How can a small helical protein hold on to a surface that is partly greasy and partly charged? Nonpolar side chains need a close fit, while charged ones give up their water only reluctantly and need a partner in return. That was the problem posed by our target, a RidA family protein from a Bacillota bacterium.

The target sequence: MKKRFDLPGATSLPANVAHGVTTKAARLFFCSGQVALDEEGNVVGAGNAEIQTRQVMENIAALLKQAGCTFADVTKVTMFLTDIRDLPTVIKVRNEYLRDTFVAATAVEVKGLVHPDLKVEIEIIACSD

The starting design, an 81-residue minibinder: LAELWKKIDRINRGAVDQPERLQEYVREGTRLFREVARAGGLSPDEERDLRDYFQIFAWFKREVARRSGEDLKAVERILAQ

Co-folded model of the target and the binder:
Amino acid sequence: MKKRFDLPGATSLPANVAHGVTTKAARLFFCSGQVALDEEGNVVGAGNAEIQTRQVMENIAALLKQAGCTFADVTKVTMFLTDIRDLPTVIKVRNEYLRDTFVAATAVEVKGLVHPDLKVEIEIIACSD
Amino acid sequence: LAELWKKIDRINRGAVDQPERLQEYVREGTRLFREVARAGGLSPDEERDLRDYFQIFAWFKREVARRSGEDLKAVERILAQ
Repeated sequence: MKKRFDLPGATSLPANVAHGVTTKAARLFFCSGQVALDEEGNVVGAGNAEIQTRQVMENIAALLKQAGCTFADVTKVTMFLTDIRDLPTVIKVRNEYLRDTFVAATAVEVKGLVHPDLKVEIEIIACSD
Repeated sequence: LAELWKKIDRINRGAVDQPERLQEYVREGTRLFREVARAGGLSPDEERDLRDYFQIFAWFKREVARRSGEDLKAVERILAQ
């Protein structure tokens, strides 16, 4: 359904990332940015980007399921990190969920998130029939 | 592969903190990936993970080189070994 394309002579990309993604979707799903908070507002995995990313991706998986989507339907991922040194680990964990697909992706370092112990926030756009 | 990634994570962080040592970090990380690959015994899924982990490592070192002004061509030569 979705299609990838890359710029001619493009620089290397992280795994599972396309320069562009196109789709003829009937329906769009916009997911609010997910952070590693539990139901009570406590940070899961404080100080640990790997644990937080896994929780974030599980939250996204649950939201996709409610929307009738899977990770194959995701077209865009945006990642906000408080420490850019965590980026390789965040990508590694993200790719466990994106093994069989590709996305357009953006990652940026930010001054902070809604709680000082949060290290990562991820939002997605998915498209389905 | 978890132990490999812990070592690679420390190397990645060091390269950001001390980019003047970038070539040294790239050599060390590349050697570690080669050691695991040469040891063999990986399942097909573990071989996929090893390739993906190296791709992330290599991409990130190129980005550190670009942003820090370190010698990108030297980094590319080391990664290609």

The structures and effects I describe all came from structure prediction, with no binding ever measured.

The site centred on a target helix carrying L87, P88, T89, I91 and K92. Around these lay the charged D83, R85, D86, R99 and D100, and a loop that included S12, L13, P14 and A15. The binder faced this surface with helices 1 and 3. Each mutant was built on the best design so far and compared with it.

## Mutant 1: Q23E

Predicted affinity decreased sharply with Q23E. Binder Q23, on helix 2, had no steady contact with the target, yet swapping its amide for a carboxylate left a complex that could not be modelled reliably. The contacts offered no explanation, and the starting design stayed in place.

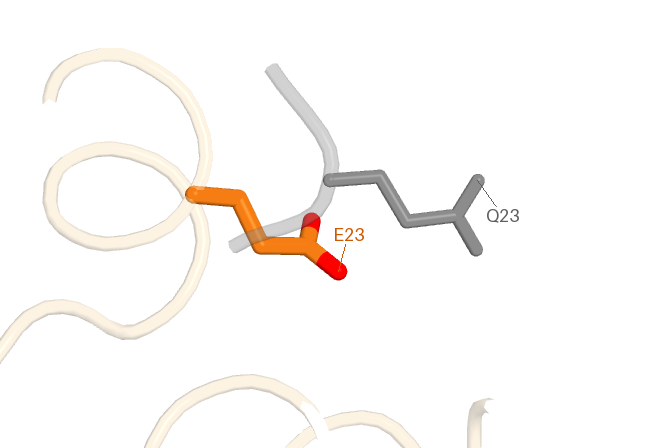
Q23E laid onto the earlier pose, with the old side chain gray and the new one orange; target residues, blue in these close-ups, are too distant to appear here. Only one of the repeated predictions is pictured each time, with dashes for its possible hydrogen bonds; some don't hold up in repeat predictions, and the text doesn't count them.

## Mutant 2: W5Y+R13D

W5Y+R13D scored far below the starting design, and its position on the target became uncertain. On helix 1, W5 had rested against target P88, T89 and K92 and hydrogen-bonded to T89, while R13 had formed salt bridges with target D83 and D86. Tyrosine offered a smaller ring, and aspartate would have put negative charge beside an acidic pair. Either could have done the damage.

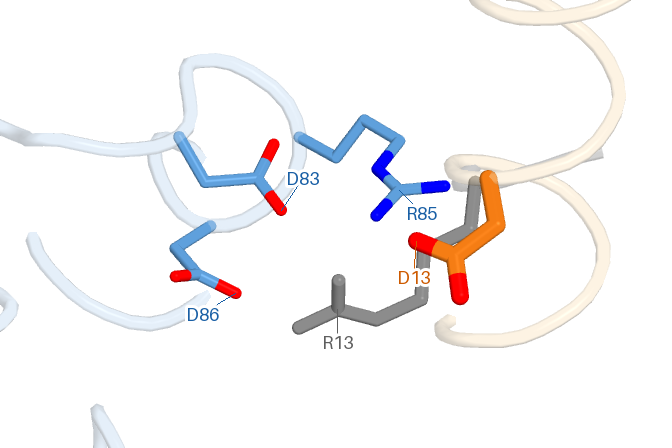
R13D beside target D83, R85 and D86.

## Mutant 3: D9E+R48Y

The pair D9E+R48Y was computed to be strongly unfavorable, with no dependable binding mode. Binder D9 had hydrogen-bonded to target T89. R48, on helix 3, had paired with target D100 and hydrogen-bonded to the backbone of R99, despite their like charges. Tyrosine could not keep that salt bridge, and the longer glutamate may have overshot T89, but their effects were not separated.

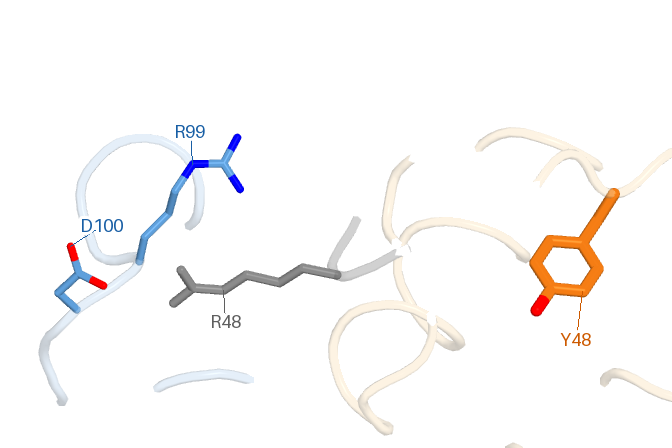
R48Y laid onto the earlier pose, near target R99 and D100.

## Mutant 4: D9M+D17E

With D9M+D17E, predicted binding was greatly reduced. Methionine removed the carboxylate that had accepted a hydrogen bond from target T89. Further along helix 1, glutamate kept the charge with which D17 had paired with target R85, but added a carbon to its reach. No trustworthy complex emerged to show which mattered.

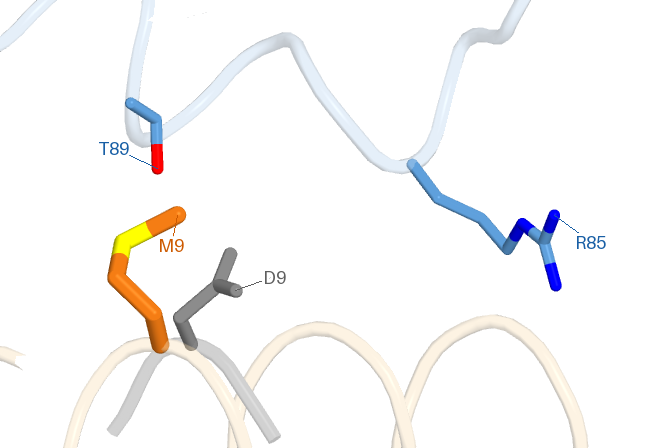
D9M laid onto the earlier pose, with target R85 and T89.

## Mutant 5: N12F

N12F produced a large decrease in predicted affinity. Binder N12 had sat against target P88 from helix 1. Aromatic rings often stack well on proline, but this mutant could not be placed with confidence. Perhaps the space that accommodated asparagine was too tight for a phenyl ring.

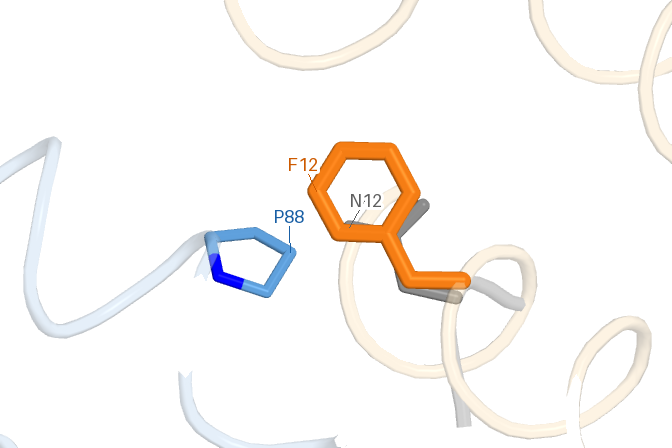
N12F next to target P88.

## Mutant 6: A2E+Y53D

A2E+Y53D scored far below the best design so far. Binder A2, at the start of helix 1, had made no lasting target contact, whereas Y53 on helix 3 had lain against target K92. Aspartate gave up the ring while offering a charge complementary to lysine. With the pose unresolved and two acids added together, neither substitution could be blamed individually.

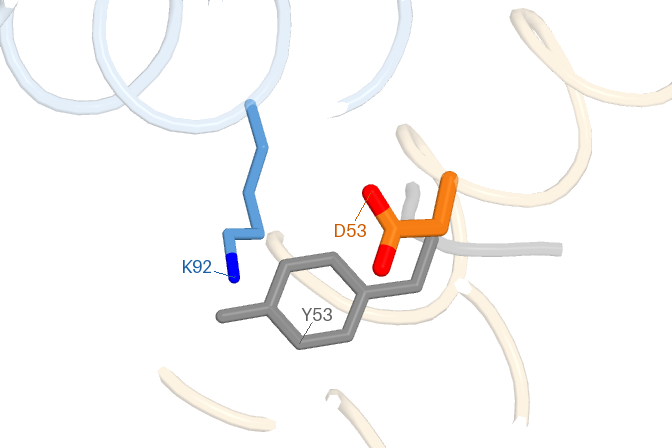
Y53D and target K92.

## Mutant 7: K6E

Predicted binding was essentially unchanged by K6E. Neither lysine nor glutamate at this helix 1 position engaged the target consistently, which probably explains why a full charge reversal was tolerated right next to binder W5. The substitution was not kept.

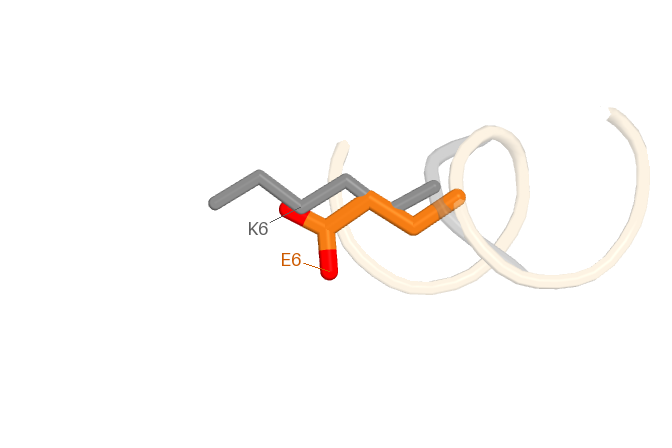
K6E, with no target residue near enough to be drawn.

## Mutant 8: W5F

W5F was computed to be unfavorable. Phenylalanine still reached target K92, but lost tryptophan's contact with P88 and T89, including the hydrogen bond to T89. Binder Y53 now touched P88, which evidently did not compensate. I infer that the indole was useful both for its broad face and for its NH donor, and phenylalanine has a smaller face and no such donor.

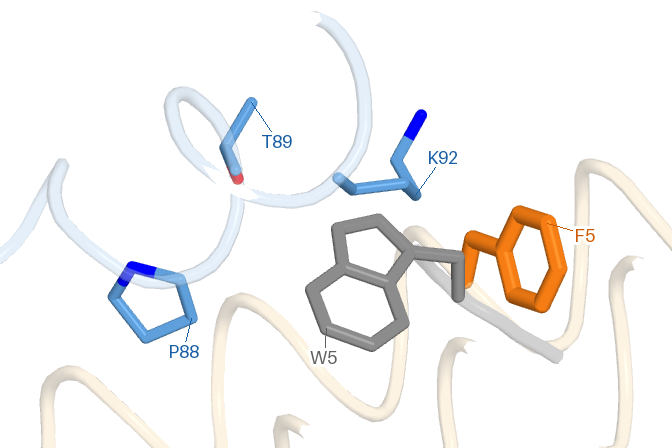
W5F among target P88, T89 and K92.

## Mutant 9: D17A+Y53F

For D17A+Y53F, predicted affinity decreased steeply and the docking became unreliable. Alanine removed the binder's salt bridge to target R85, while phenylalanine removed only the hydroxyl from the ring beside target K92. The lost charge looked like the bigger chemical change, though this pairing could not establish it as the cause.

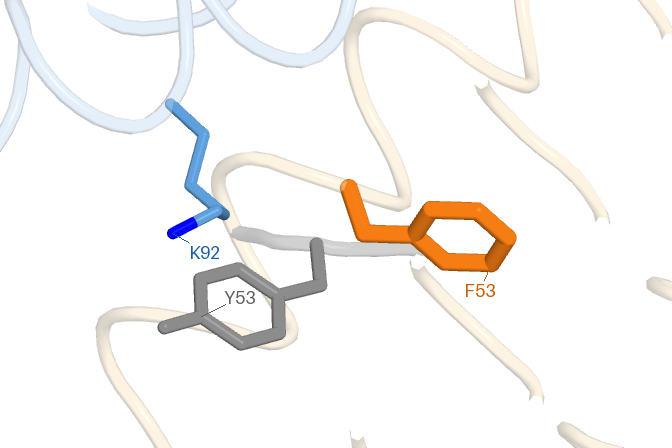
Y53F laid onto the earlier pose, beside target K92.

## Mutant 10: D17E+I56F

Combining D17E+I56F greatly reduced predicted binding. Binder I56, on helix 3, had nestled among target P88, I91 and K92 at the heart of the interface, where a rigid ring might not fit. D17E again lengthened the partner of target R85. Both mutants containing it lacked a credible pose, but each also carried another substitution.

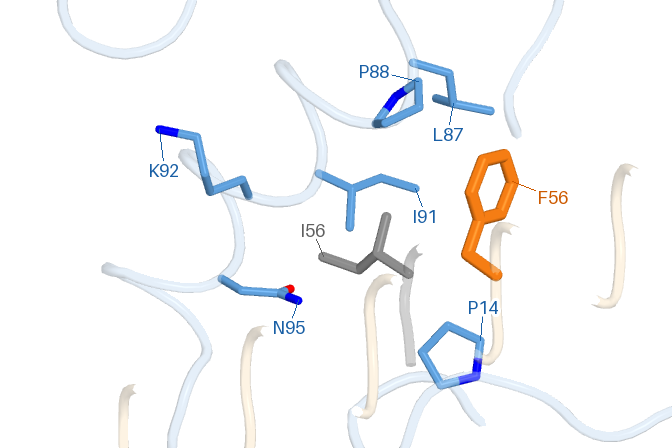
I56F surrounded by target P14, L87, P88, I91, K92 and N95.

## Mutant 11: D17S

On its own, D17S scored far below the starting design, with no well-defined complex. Serine is small and polar but cannot form a salt bridge with target R85. This isolated position 17 and suggested that its aspartate mattered. If glutamate also contributed to the earlier losses, side-chain length would matter as well as charge.

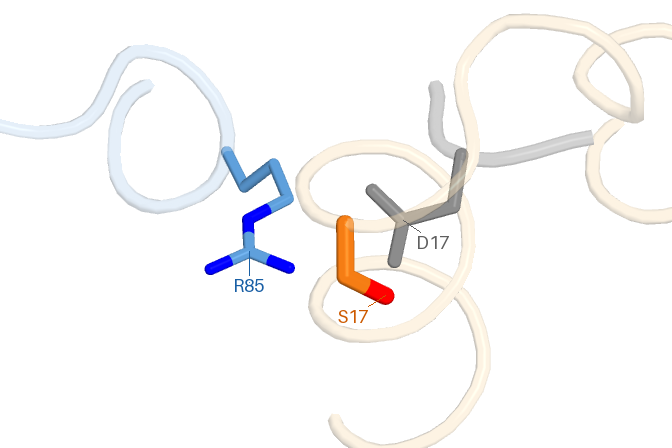
D17S laid onto the earlier pose, facing target R85.

## Mutant 12: R13K+R62H

R13K+R62H was computed to be highly unfavorable. Lysine preserved the positive charge facing target D83 and D86, but lacked the broad guanidinium group that can span neighboring carboxylates. On helix 3, the shorter histidine may have been unable to reach target S12, the hydrogen-bond partner of R62. The prediction was too uncertain to tell these possibilities apart.

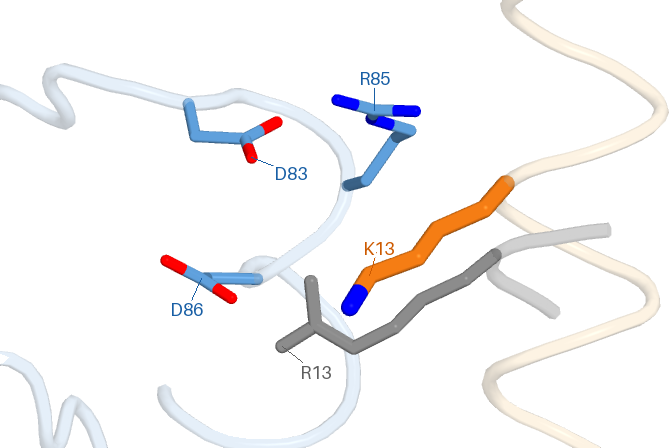
R13K near target D83, R85 and D86.

## Mutant 13: R13S

Predicted affinity also decreased drastically with R13S alone, and no convincing pose remained. Serine could neither form salt bridges with target D83 and D86 nor lie along R85 as arginine had. Those interactions apparently outweighed any repulsion between binder R13 and target R85, a reading consistent with the aspartate and lysine mutants.

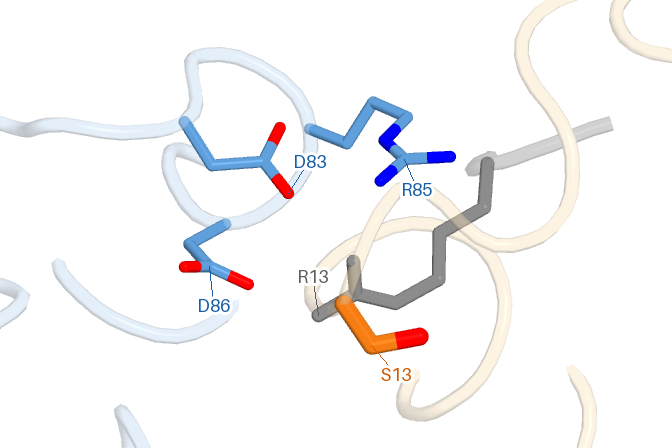
R13S laid onto the earlier pose, with target D83, R85 and D86.

## Mutant 14: N12Q

N12Q scored far below the best design so far. Glutamine kept the amide and added just one methylene beside target P88, yet the binder's placement became doubtful. Two larger residues, one polar and one aromatic, had now fared poorly at binder position 12, which suggested limited room.

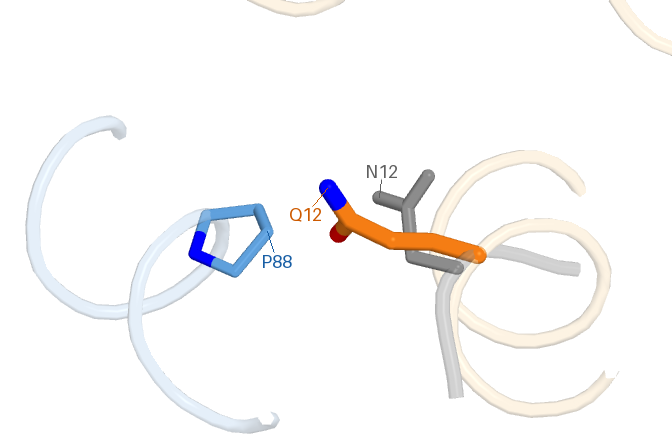
N12Q against target P88.

## Mutant 15: V16E+D17L

Predicted binding was heavily reduced by V16E+D17L. Binder V16 had provided a nonpolar contact with target R85 while D17 paired with its charge. The mutant effectively exchanged those roles and gave no reliable complex. An acid one position earlier on the helix points elsewhere, so it may have been unable to stand in for D17.

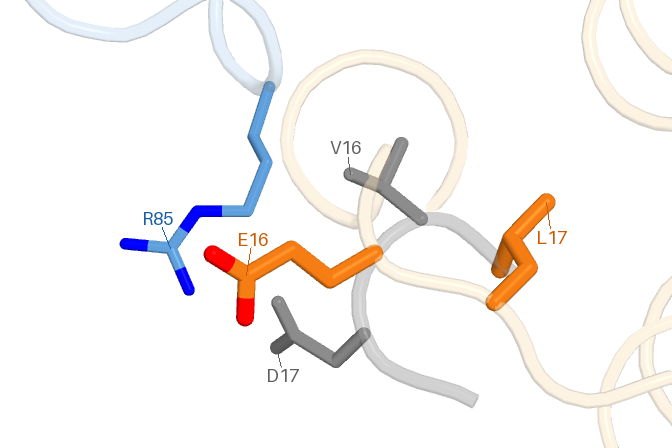
V16E and D17L laid onto the earlier pose, around target R85.

## Mutant 16: K61M

Predicted affinity increased with K61M, which became the best design so far. Neither residue at this helix 3 position made steady contact with the target, so the contacts did not account for the gain. An uncharged methionine might have steadied the binder's own packing next to W59 and F60, but that is conjecture.

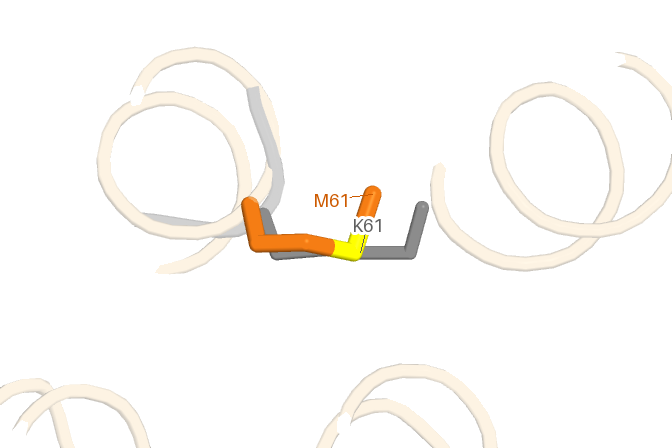
K61M, with no target residue close enough to show.

## Mutant 17: P44E+Y53D

Added to K61M, P44E+Y53D was computed to be favorable and was kept. Binder position 44, near the start of helix 3, stayed clear of the target. D53 retained tyrosine's contact with target K92 and added a salt bridge to it, a plausible source of the gain.

Recall, though, that Y53D had scored very poorly alongside A2E, before K61M was present. Its effect may depend on the surrounding sequence, and P44E could have contributed here, since neither was tested alone.

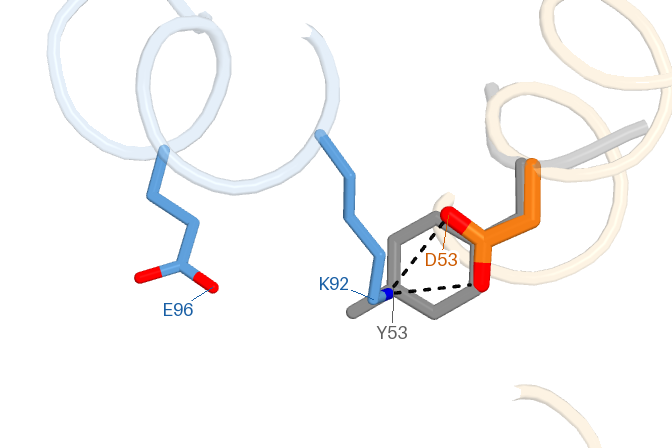
Y53D with target K92 and E96.

## What the target asked for

The best design overall carried P44E+Y53D+K61M and scored far above the start, with a confidently predicted interface.

Its sequence: LAELWKKIDRINRGAVDQPERLQEYVREGTRLFREVARAGGLSEDEERDLRDDFQIFAWFMREVARRSGEDLKAVERILAQ

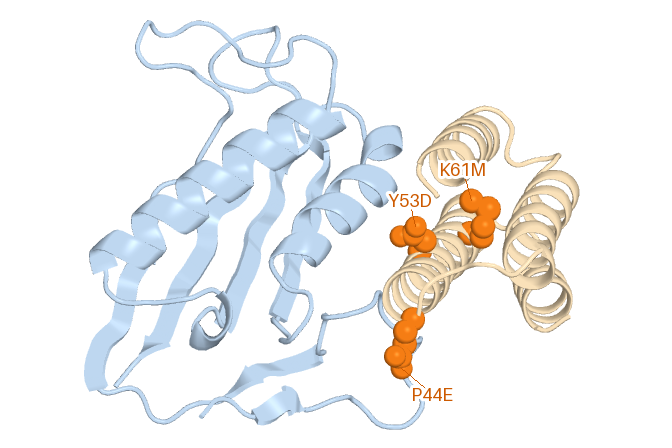
The final complex, with the target pale blue, the binder pale orange and side chains that differ from the start as orange spheres.

The final model kept a nonpolar centre, with binder I56 against target P88, I91 and K92, W59 against L13, P14, L87 and I91, and F60 against L87 and P88. At the edges, binder R48 and D49 paired with target D100 and R99 respectively, and binder R62 and R66 hydrogen-bonded to target S12 and T11. None of these binder positions was varied alone, so the case for them rested mainly on the modelled structure.

The clearest preferences were on helix 1. The predictions favored tryptophan at binder position 5 to cover target P88 and hydrogen-bond to T89, a compact asparagine at 12, arginine at 13 for target D83 and D86, and aspartate at 17 for target R85. More tentatively, they supported keeping D9 and V16. On helix 3 they favored methionine at 61 and, in combination with it and E44, an aspartate at 53 facing target K92.

They argued against shrinking the ring at 5, enlarging residue 12, or removing the charges at 13 and 17. Even away from the interface, Q23E carried a heavy predicted cost. Above all, the predictions favored a closely fitted nonpolar centre, bordered by side chains with the charge and reach to meet their partners on the target.